Interviewer: How does a nanobody grip a site made mostly of loops, where nonpolar side chains lie among acidic groups and exposed backbone? The target is a pyridoxamine 5'-phosphate oxidase putative domain-containing protein from Actinomycetota.

Its sequence is: MGIAPLSIPVEPHDIGQQLHDRPFSYLITVCDGRSHVVALVPEVDGAVLRFVSTGKTSRRDVEANPFVTVVWPPSETSEYSLIADGRATVNGEGLSIVVGRAVLHRPA

The starting nanobody is: EVQLVESGGGLVQAGGSLRLSCAASGSVGRIAKAGWYRQAPGKQRVVVASILSSGTALYSNSVKGRFTISRDNAKNTVYLQMNSLKPEDTAVYYCWLFSSSQKLYWGQGTQVTVSS

The predicted pose of the binder on its target:
Amino acid sequence: MGIAPLSIPVEPHDIGQQLHDRPFSYLITVCDGRSHVVALVPEVDGAVLRFVSTGKTSRRDVEANPFVTVVWPPSETSEYSLIADGRATVNGEGLSIVVGRAVLHRPA
Amino acid sequence: EVQLVESGGGLVQAGGSLRLSCAASGSVGRIAKAGWYRQAPGKQRVVVASILSSGTALYSNSVKGRFTISRDNAKNTVYLQMNSLKPEDTAVYYCWLFSSSQKLYWGQGTQVTVSS
């Protein structure tokens, strides 16, 4: 058996197909060189992720720096994490993210 | 420690139906997402279905049109209605849920056996 790829590109519009068995994500926001990480579950609509509610720090970070990363860890059925990078806007008490790039990634 | 308990499994003939339930042994708060996976002996775990707090359901291709995931928020219970069962559906079925308080809970499994 050959070695499975370390990274597999995922089209942003198709990320929902990867999420059936992933209980939660980490939302990563950055401001002034400091990252903030929180475990949340987004709604998915094509290439758009929607966090209905986040903490105040996530929203403040996005207002200063809209580029975010969302990571779904490996699941019971997949050794790969899903990593999505996108541009967020504040929407009510949450965030909307347009995903620009996504990849499945596993450790070597 | 709070655990999820699956019920409703059993032996059924092909073409038949079963309804699985998944309930917590204690309080888990609001369910943000829940789902089911299954594992047959000697095989890898396989995704079945998941459901978001919005009610949006996601299904693996092998069960679309035959299985329905649902939730009862008042009872903090997740269900899997399994219709048109096939021998290939034979497995231990496990539920999981992720609460709005950011805790992940796992079930112990319930056996489903579909005879031809």

Designer: It has to cover the nonpolar surface while giving any polar groups it buries new partners in place of water. All structures and binding outcomes here are computed predictions rather than measurements. Numbering runs sequentially along each chain, with no antibody scheme, and substitutions are always in the binder. Each step is compared with the incumbent, the best design so far.

Interviewer: What happens with Thr56Leu in CDR2 and Leu104Arg in CDR3?

Designer: The modelled interaction gets much weaker. Thr56 only grazes target Glu43, whereas Leu104 rests on target Pro23. A charge beside that nonpolar ring is plausibly costly, but the variant has no reliable pose to confirm it.

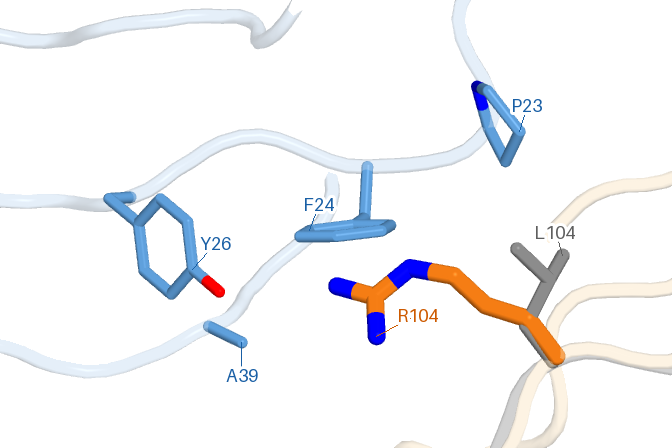
Leu104Arg overlaid on the earlier pose, with the old side chain gray, the new one orange, and target Pro23, Phe24, Tyr26 and Ala39 blue. Each close-up shows one of several predicted models, with close polar atoms joined by dashes; some don't hold up in repeat predictions, and the text doesn't count them.

Interviewer: And Lys33Trp in CDR1 with Tyr59His in CDR2?

Designer: That pair ranks far lower and cannot be placed with confidence. Lys33 hydrogen-bonds to the backbone of target Leu19 and Arg22 while lying against Pro23 and Val41. A rigid indole probably cannot do both jobs. Tyr59 only brushes target His20.

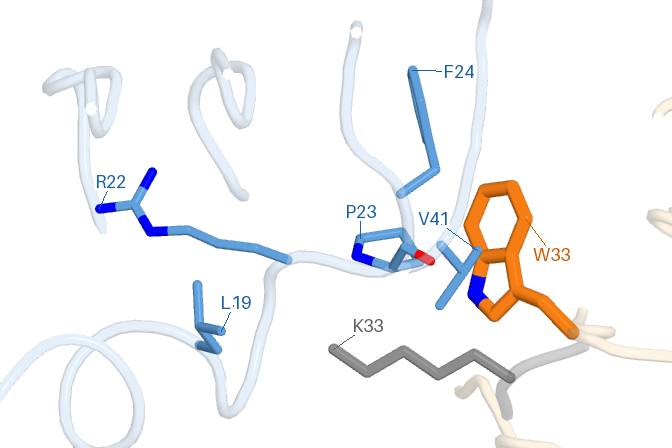
Lys33Trp beside target Leu19, Arg22, Pro23, Phe24 and Val41.

Interviewer: What about Trp96His and Gln102Met, both in CDR3?

Designer: The modelled interface deteriorates sharply, leaving the pose uncertain. Trp96 covers target Asp21 and Pro23, and Gln102 hydrogen-bonds to the backbone of target Ala39. Histidine offers less surface and methionine lacks the amide, so either could be responsible.

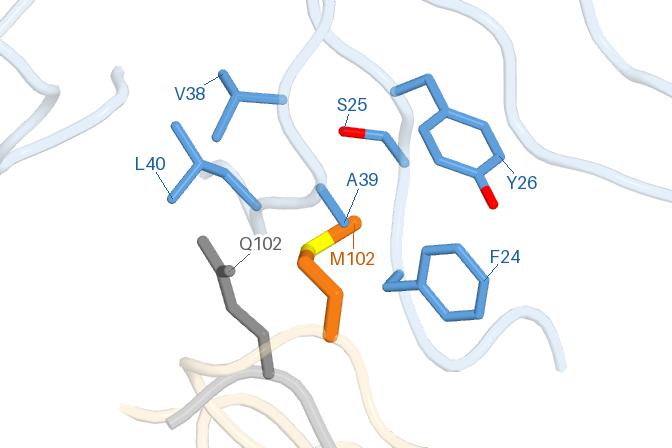
Gln102Met overlaid on the earlier pose, near target Phe24, Val38, Ala39 and Leu40.

Interviewer: Suppose Gln102Met comes with Tyr59Asn instead?

Designer: It again underperforms badly in silico, with no dependable pose. The repeat casts suspicion on losing glutamine's bond to target Ala39, although removing the ring near target His20 may also matter.

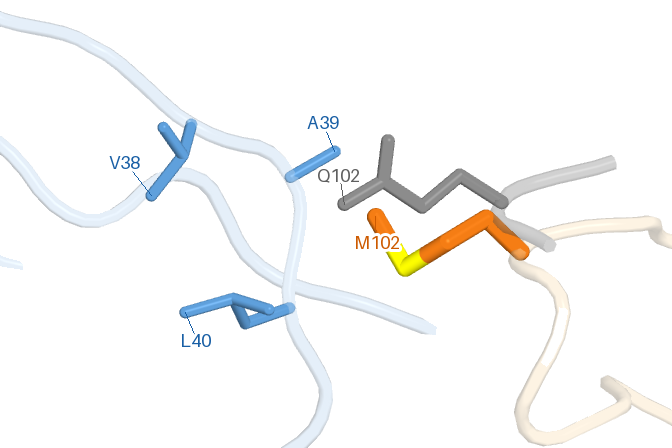
Gln102Met beside target Val38, Ala39 and Leu40.

Interviewer: How do Ala32Pro in CDR1 and Tyr59Phe fare?

Designer: The variant is predicted to bind far more weakly, and its placement is unresolved. Ala32 sits against target Val41, and proline might distort the backbone next to binder Lys33. Phenylalanine removes only a hydroxyl, but I cannot separate the two effects.

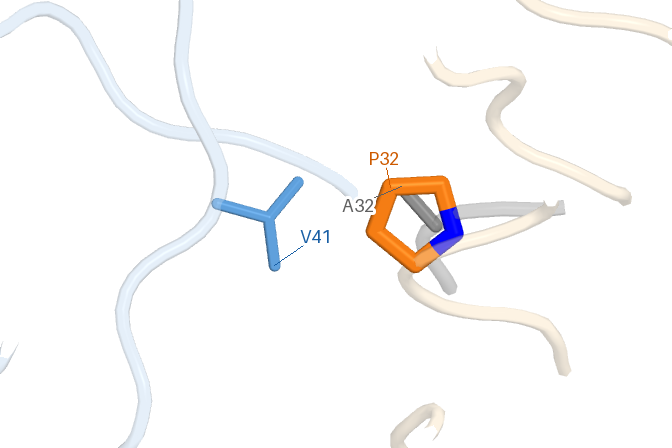
Ala32Pro beside target Val41.

Interviewer: What of Leu58Ile in CDR2 with Phe98Gly in CDR3?

Designer: This step ranks far lower, without a trustworthy pose. Leu58 leans on target His20, and Phe98 spans the nonpolar patch of target Pro23, Phe24 and Val41. Glycine leaves nothing to cover that patch, probably a greater loss than reshaping a leucine.

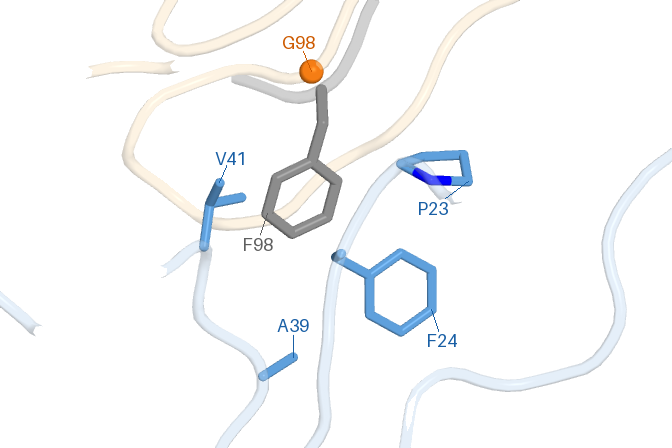
Phe98Gly overlaid on the earlier pose, near target Pro23, Phe24, Ala39 and Val41.

Interviewer: And Leu58Tyr with Lys103Ser in CDR3?

Designer: The modelled interaction gets much stronger, and this becomes the incumbent. Tyr58 lies against target His20 as leucine did, while binder Val47 loses its contact with that histidine. An aromatic ring with a polar edge may suit the imidazole better. Position 103 makes no persistent target contact before or after, though removing its charge could contribute.

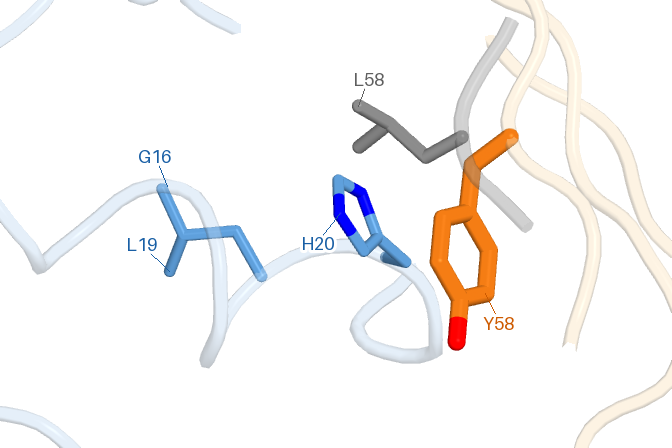
Leu58Tyr beside target Gly16, Leu19 and His20.

Interviewer: On that background, what do Val28Ile and Ala32Met in CDR1 do?

Designer: They outperform the incumbent in silico, and both are carried forward. Neither residue at 28 touches the target steadily. Ala32 by now only skims target Val41, as does methionine, so the contacts do not explain the gain.

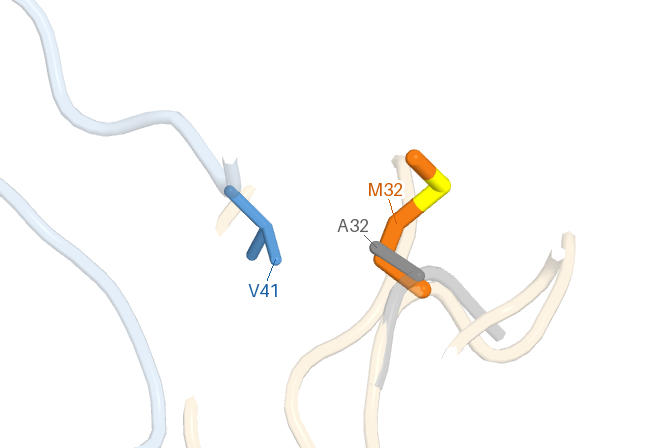
Ala32Met beside target Val41.

Interviewer: What follows from Tyr58Asn with Trp96Phe?

Designer: Predicted binding is much weaker. Asn58 still meets target His20, and Phe96 keeps target Pro23 but no longer reaches Asp21. Binder Tyr37 takes up contact with that aspartate and bonds to its backbone, while Phe98 trades target Pro23 for Leu40. Binder Ser50 loses its bond to the His20 backbone, and Val47 leaves target Thr77. The smaller side chains seem to let the whole interface shift.

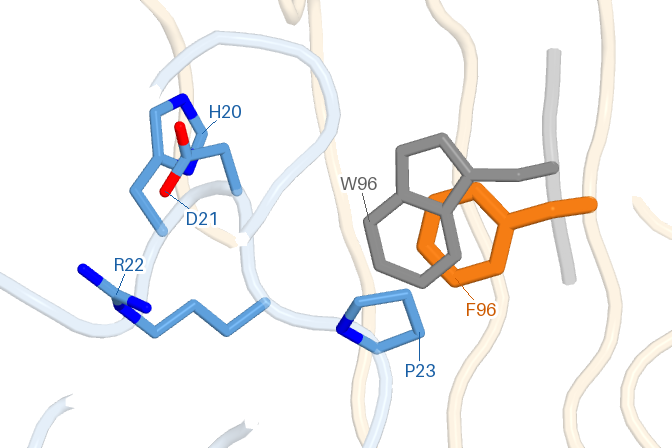
Trp96Phe beside target His20, Asp21, Arg22 and Pro23.

Interviewer: How about Ser54Ile in CDR2 with Leu104His?

Designer: The design ranks far lower, and no clear pose emerges. Isoleucine cannot supply serine's hydrogen bond to target Glu43, and histidine puts a polar ring where leucine meets target Pro23. Both look like chemical mismatches.

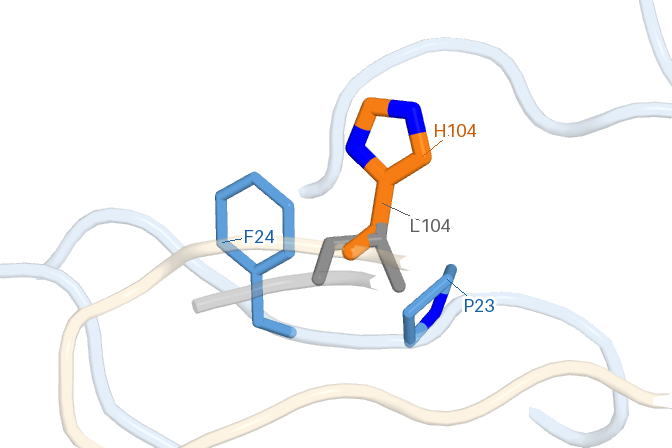
Leu104His overlaid on the earlier pose, near target Pro23 and Phe24.

Interviewer: And Lys33Glu with Phe98Tyr?

Designer: The modelled interface deteriorates severely, with no credible placement. Glutamate cannot donate lysine's hydrogen bonds to the target backbone, and it brings negative charge to an acidic site. Tyrosine adds a hydroxyl that may be hard to bury where Phe98 now covers target Pro23, Phe24, Ala39 and Val41.

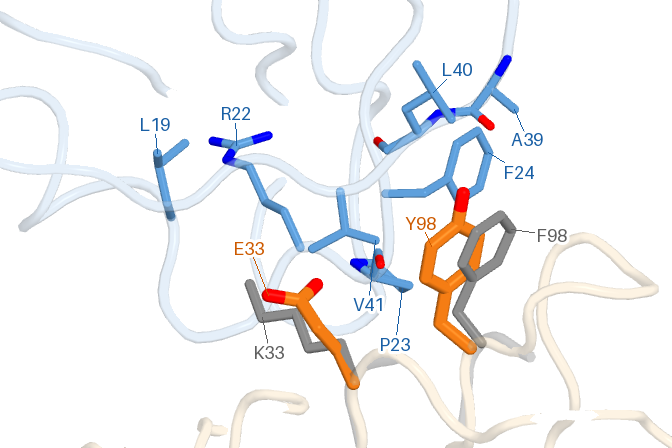
Lys33Glu and Phe98Tyr overlaid on the earlier pose, near target Leu19, Arg22, Pro23, Phe24 and Val41.

Interviewer: What does Phe98Arg do alongside Leu104Val?

Designer: Together they underperform heavily in silico. Both original residues press on target Pro23. With the new pose uncertain, I can only infer that arginine's charge suits the patch poorly and valine has too little reach.

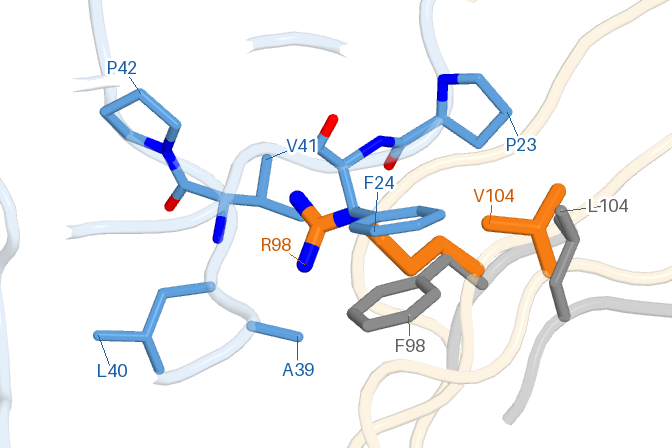
Leu104Val and Phe98Arg overlaid on the earlier pose, near target Pro23, Phe24, Ala39 and Val41.

Interviewer: What about Lys33Leu with Ser50Ala in CDR2?

Designer: The modelled interaction gets far weaker and lacks a convincing pose. These substitutions remove the groups that bond to the target backbone, lysine's at Leu19 and Arg22 and serine's at His20. Nonpolar contact alone apparently cannot compensate.

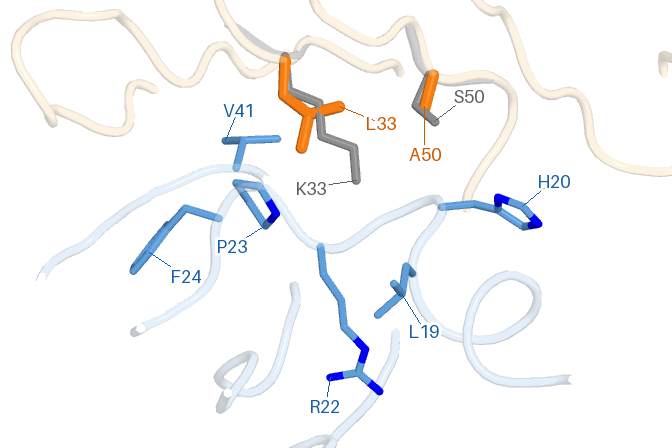
Lys33Leu and Ser50Ala overlaid on the earlier pose, near target Leu19, His20, Arg22 and Pro23.

Interviewer: And Thr56Ile with Tyr58Leu?

Designer: That ranks far below the incumbent. Position 56 loses its faint touch on target Glu43. Leu58 still meets target His20, and binder Val47 regains its contact there. Since this undoes the earlier tyrosine substitution, it supports a role for Tyr58, though Ile56 may share the blame.

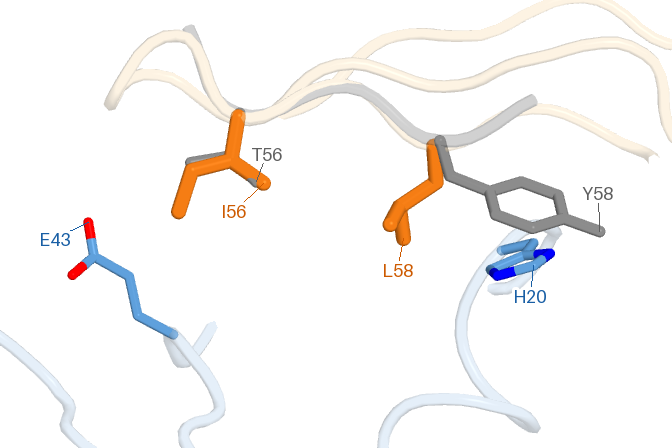
Tyr58Leu and Thr56Ile beside target His20 and Glu43.

Interviewer: How does Tyr58Phe fare with Trp96Thr?

Designer: The pair is predicted to bind much more weakly. Phe58 stays on target His20, but Thr96 has no lasting target contact. Binder Arg45 loses its salt bridge to target Glu76, Val47 leaves target Thr77, and Phe98 leaves target Pro23. New contacts from Met32 to target Val41 and Tyr37 to target Asp21 evidently fall short. I suspect the missing indole, but the missing hydroxyl may count too.

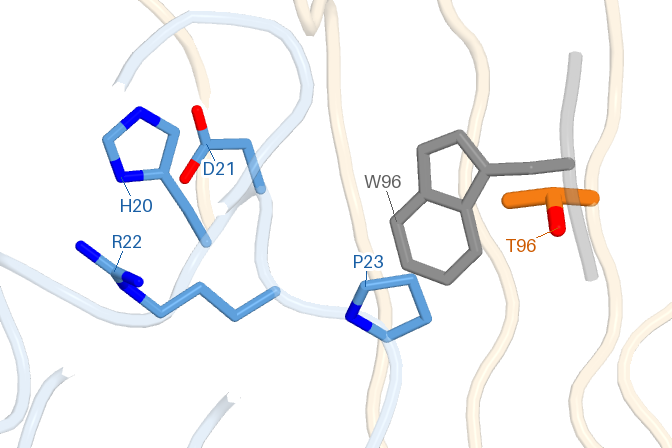
Trp96Thr beside target His20, Asp21, Arg22 and Pro23.

Interviewer: What happens with Tyr58His and Phe98Leu?

Designer: The ranking drops steeply, and the new contacts cannot be assigned reliably. Histidine offers target His20 a smaller ring. Leucine remains nonpolar but lacks phenylalanine's broad face, so shape may matter around target Pro23 and Phe24.

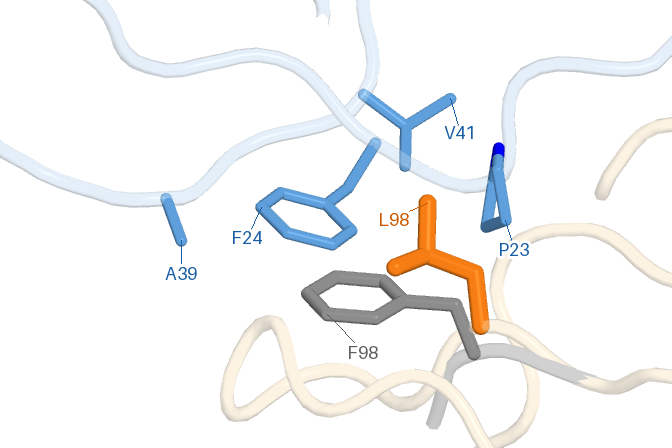
Phe98Leu overlaid on the earlier pose, near target Pro23, Phe24, Ala39 and Val41.

Interviewer: And Met32Gln with Lys33Gln?

Designer: They underperform by a wide margin in silico, with no settled pose. Met32 has only a glancing contact with target Val41 to lose. At 33, glutamine can donate hydrogen bonds, but being shorter and neutral, it may not bridge target Leu19 and Arg22 as lysine does.

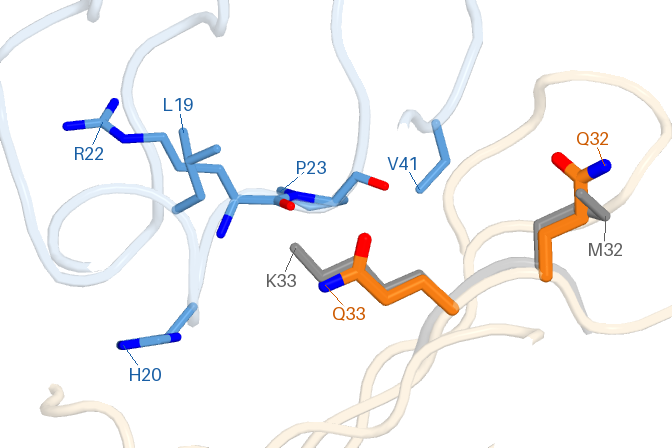
Lys33Gln and Met32Gln overlaid on the earlier pose, near target Leu19, Arg22, Pro23 and Val41.

Interviewer: What about Leu52Trp in CDR2 with Tyr58Arg?

Designer: It ranks lower, so the incumbent stays. Leu52 hardly reaches target Val41, Pro42 and Glu43, whereas tryptophan lies against Leu19 and Glu43 and bonds to the Pro42 backbone. Arg58 keeps contact with target His20, joined by binder Val47 and Ser50. However, Trp96 loses target Asp21 and Phe98 loses target Pro23, suggesting that the additions come at the expense of central packing.

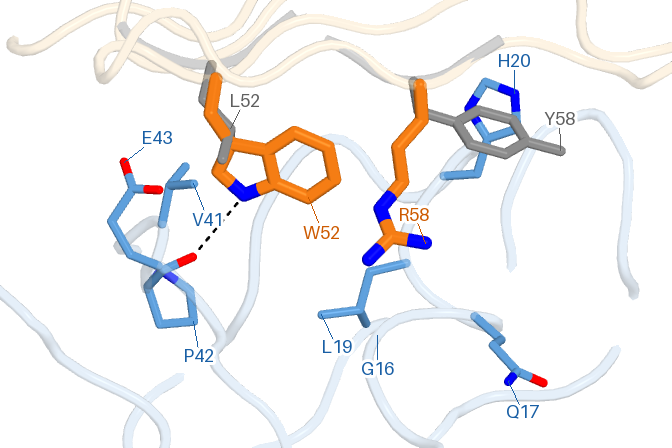
Leu52Trp and Tyr58Arg beside target Leu19, His20, Val41, Pro42 and Glu43.

Interviewer: Which design is best overall?

Designer: The one carrying Val28Ile, Ala32Met, Leu58Tyr and Lys103Ser. It ranks far higher than the start, and its interface is predicted with moderate confidence.

Its sequence is: EVQLVESGGGLVQAGGSLRLSCAASGSIGRIMKAGWYRQAPGKQRVVVASILSSGTAYYSNSVKGRFTISRDNAKNTVYLQMNSLKPEDTAVYYCWLFSSSQSLYWGQGTQVTVSS

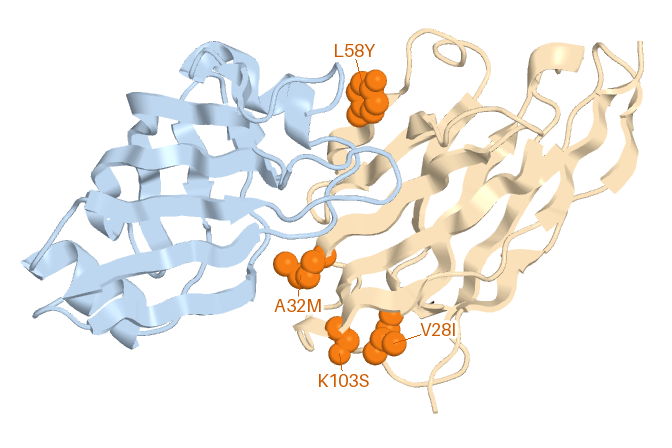
The whole final complex, with the target pale blue, the binder pale orange and side chains that differ from the start as orange spheres.

Interviewer: So what does this target want from a binder?

Designer: The predictions favor large nonpolar side chains around target Pro23, supplied by Trp96, Phe98 and Leu104, with Phe98 extending over target Phe24, Ala39 and Val41. They favor lysine at 33, whose long chain packs while its tip bonds to the target backbone, and tyrosine at 58 against target His20.

Around that center, the preferred design keeps Ser50 and Gln102 bonded to the target backbone at His20 and Ala39, and Ser54 bonded to target Glu43. Framework residues Tyr37, Arg45 and Trp106 surround target Glu76, and Val47 meets target Asp21 and Thr77, though no step tests these four.

The predictions disfavor variants that shrink the central aromatics, add charge or polarity to the nonpolar patch, remove hydrogen-bond donors, or gain outer contacts while loosening central ones. Because the substitutions come in pairs, each preference at a single position remains an inference.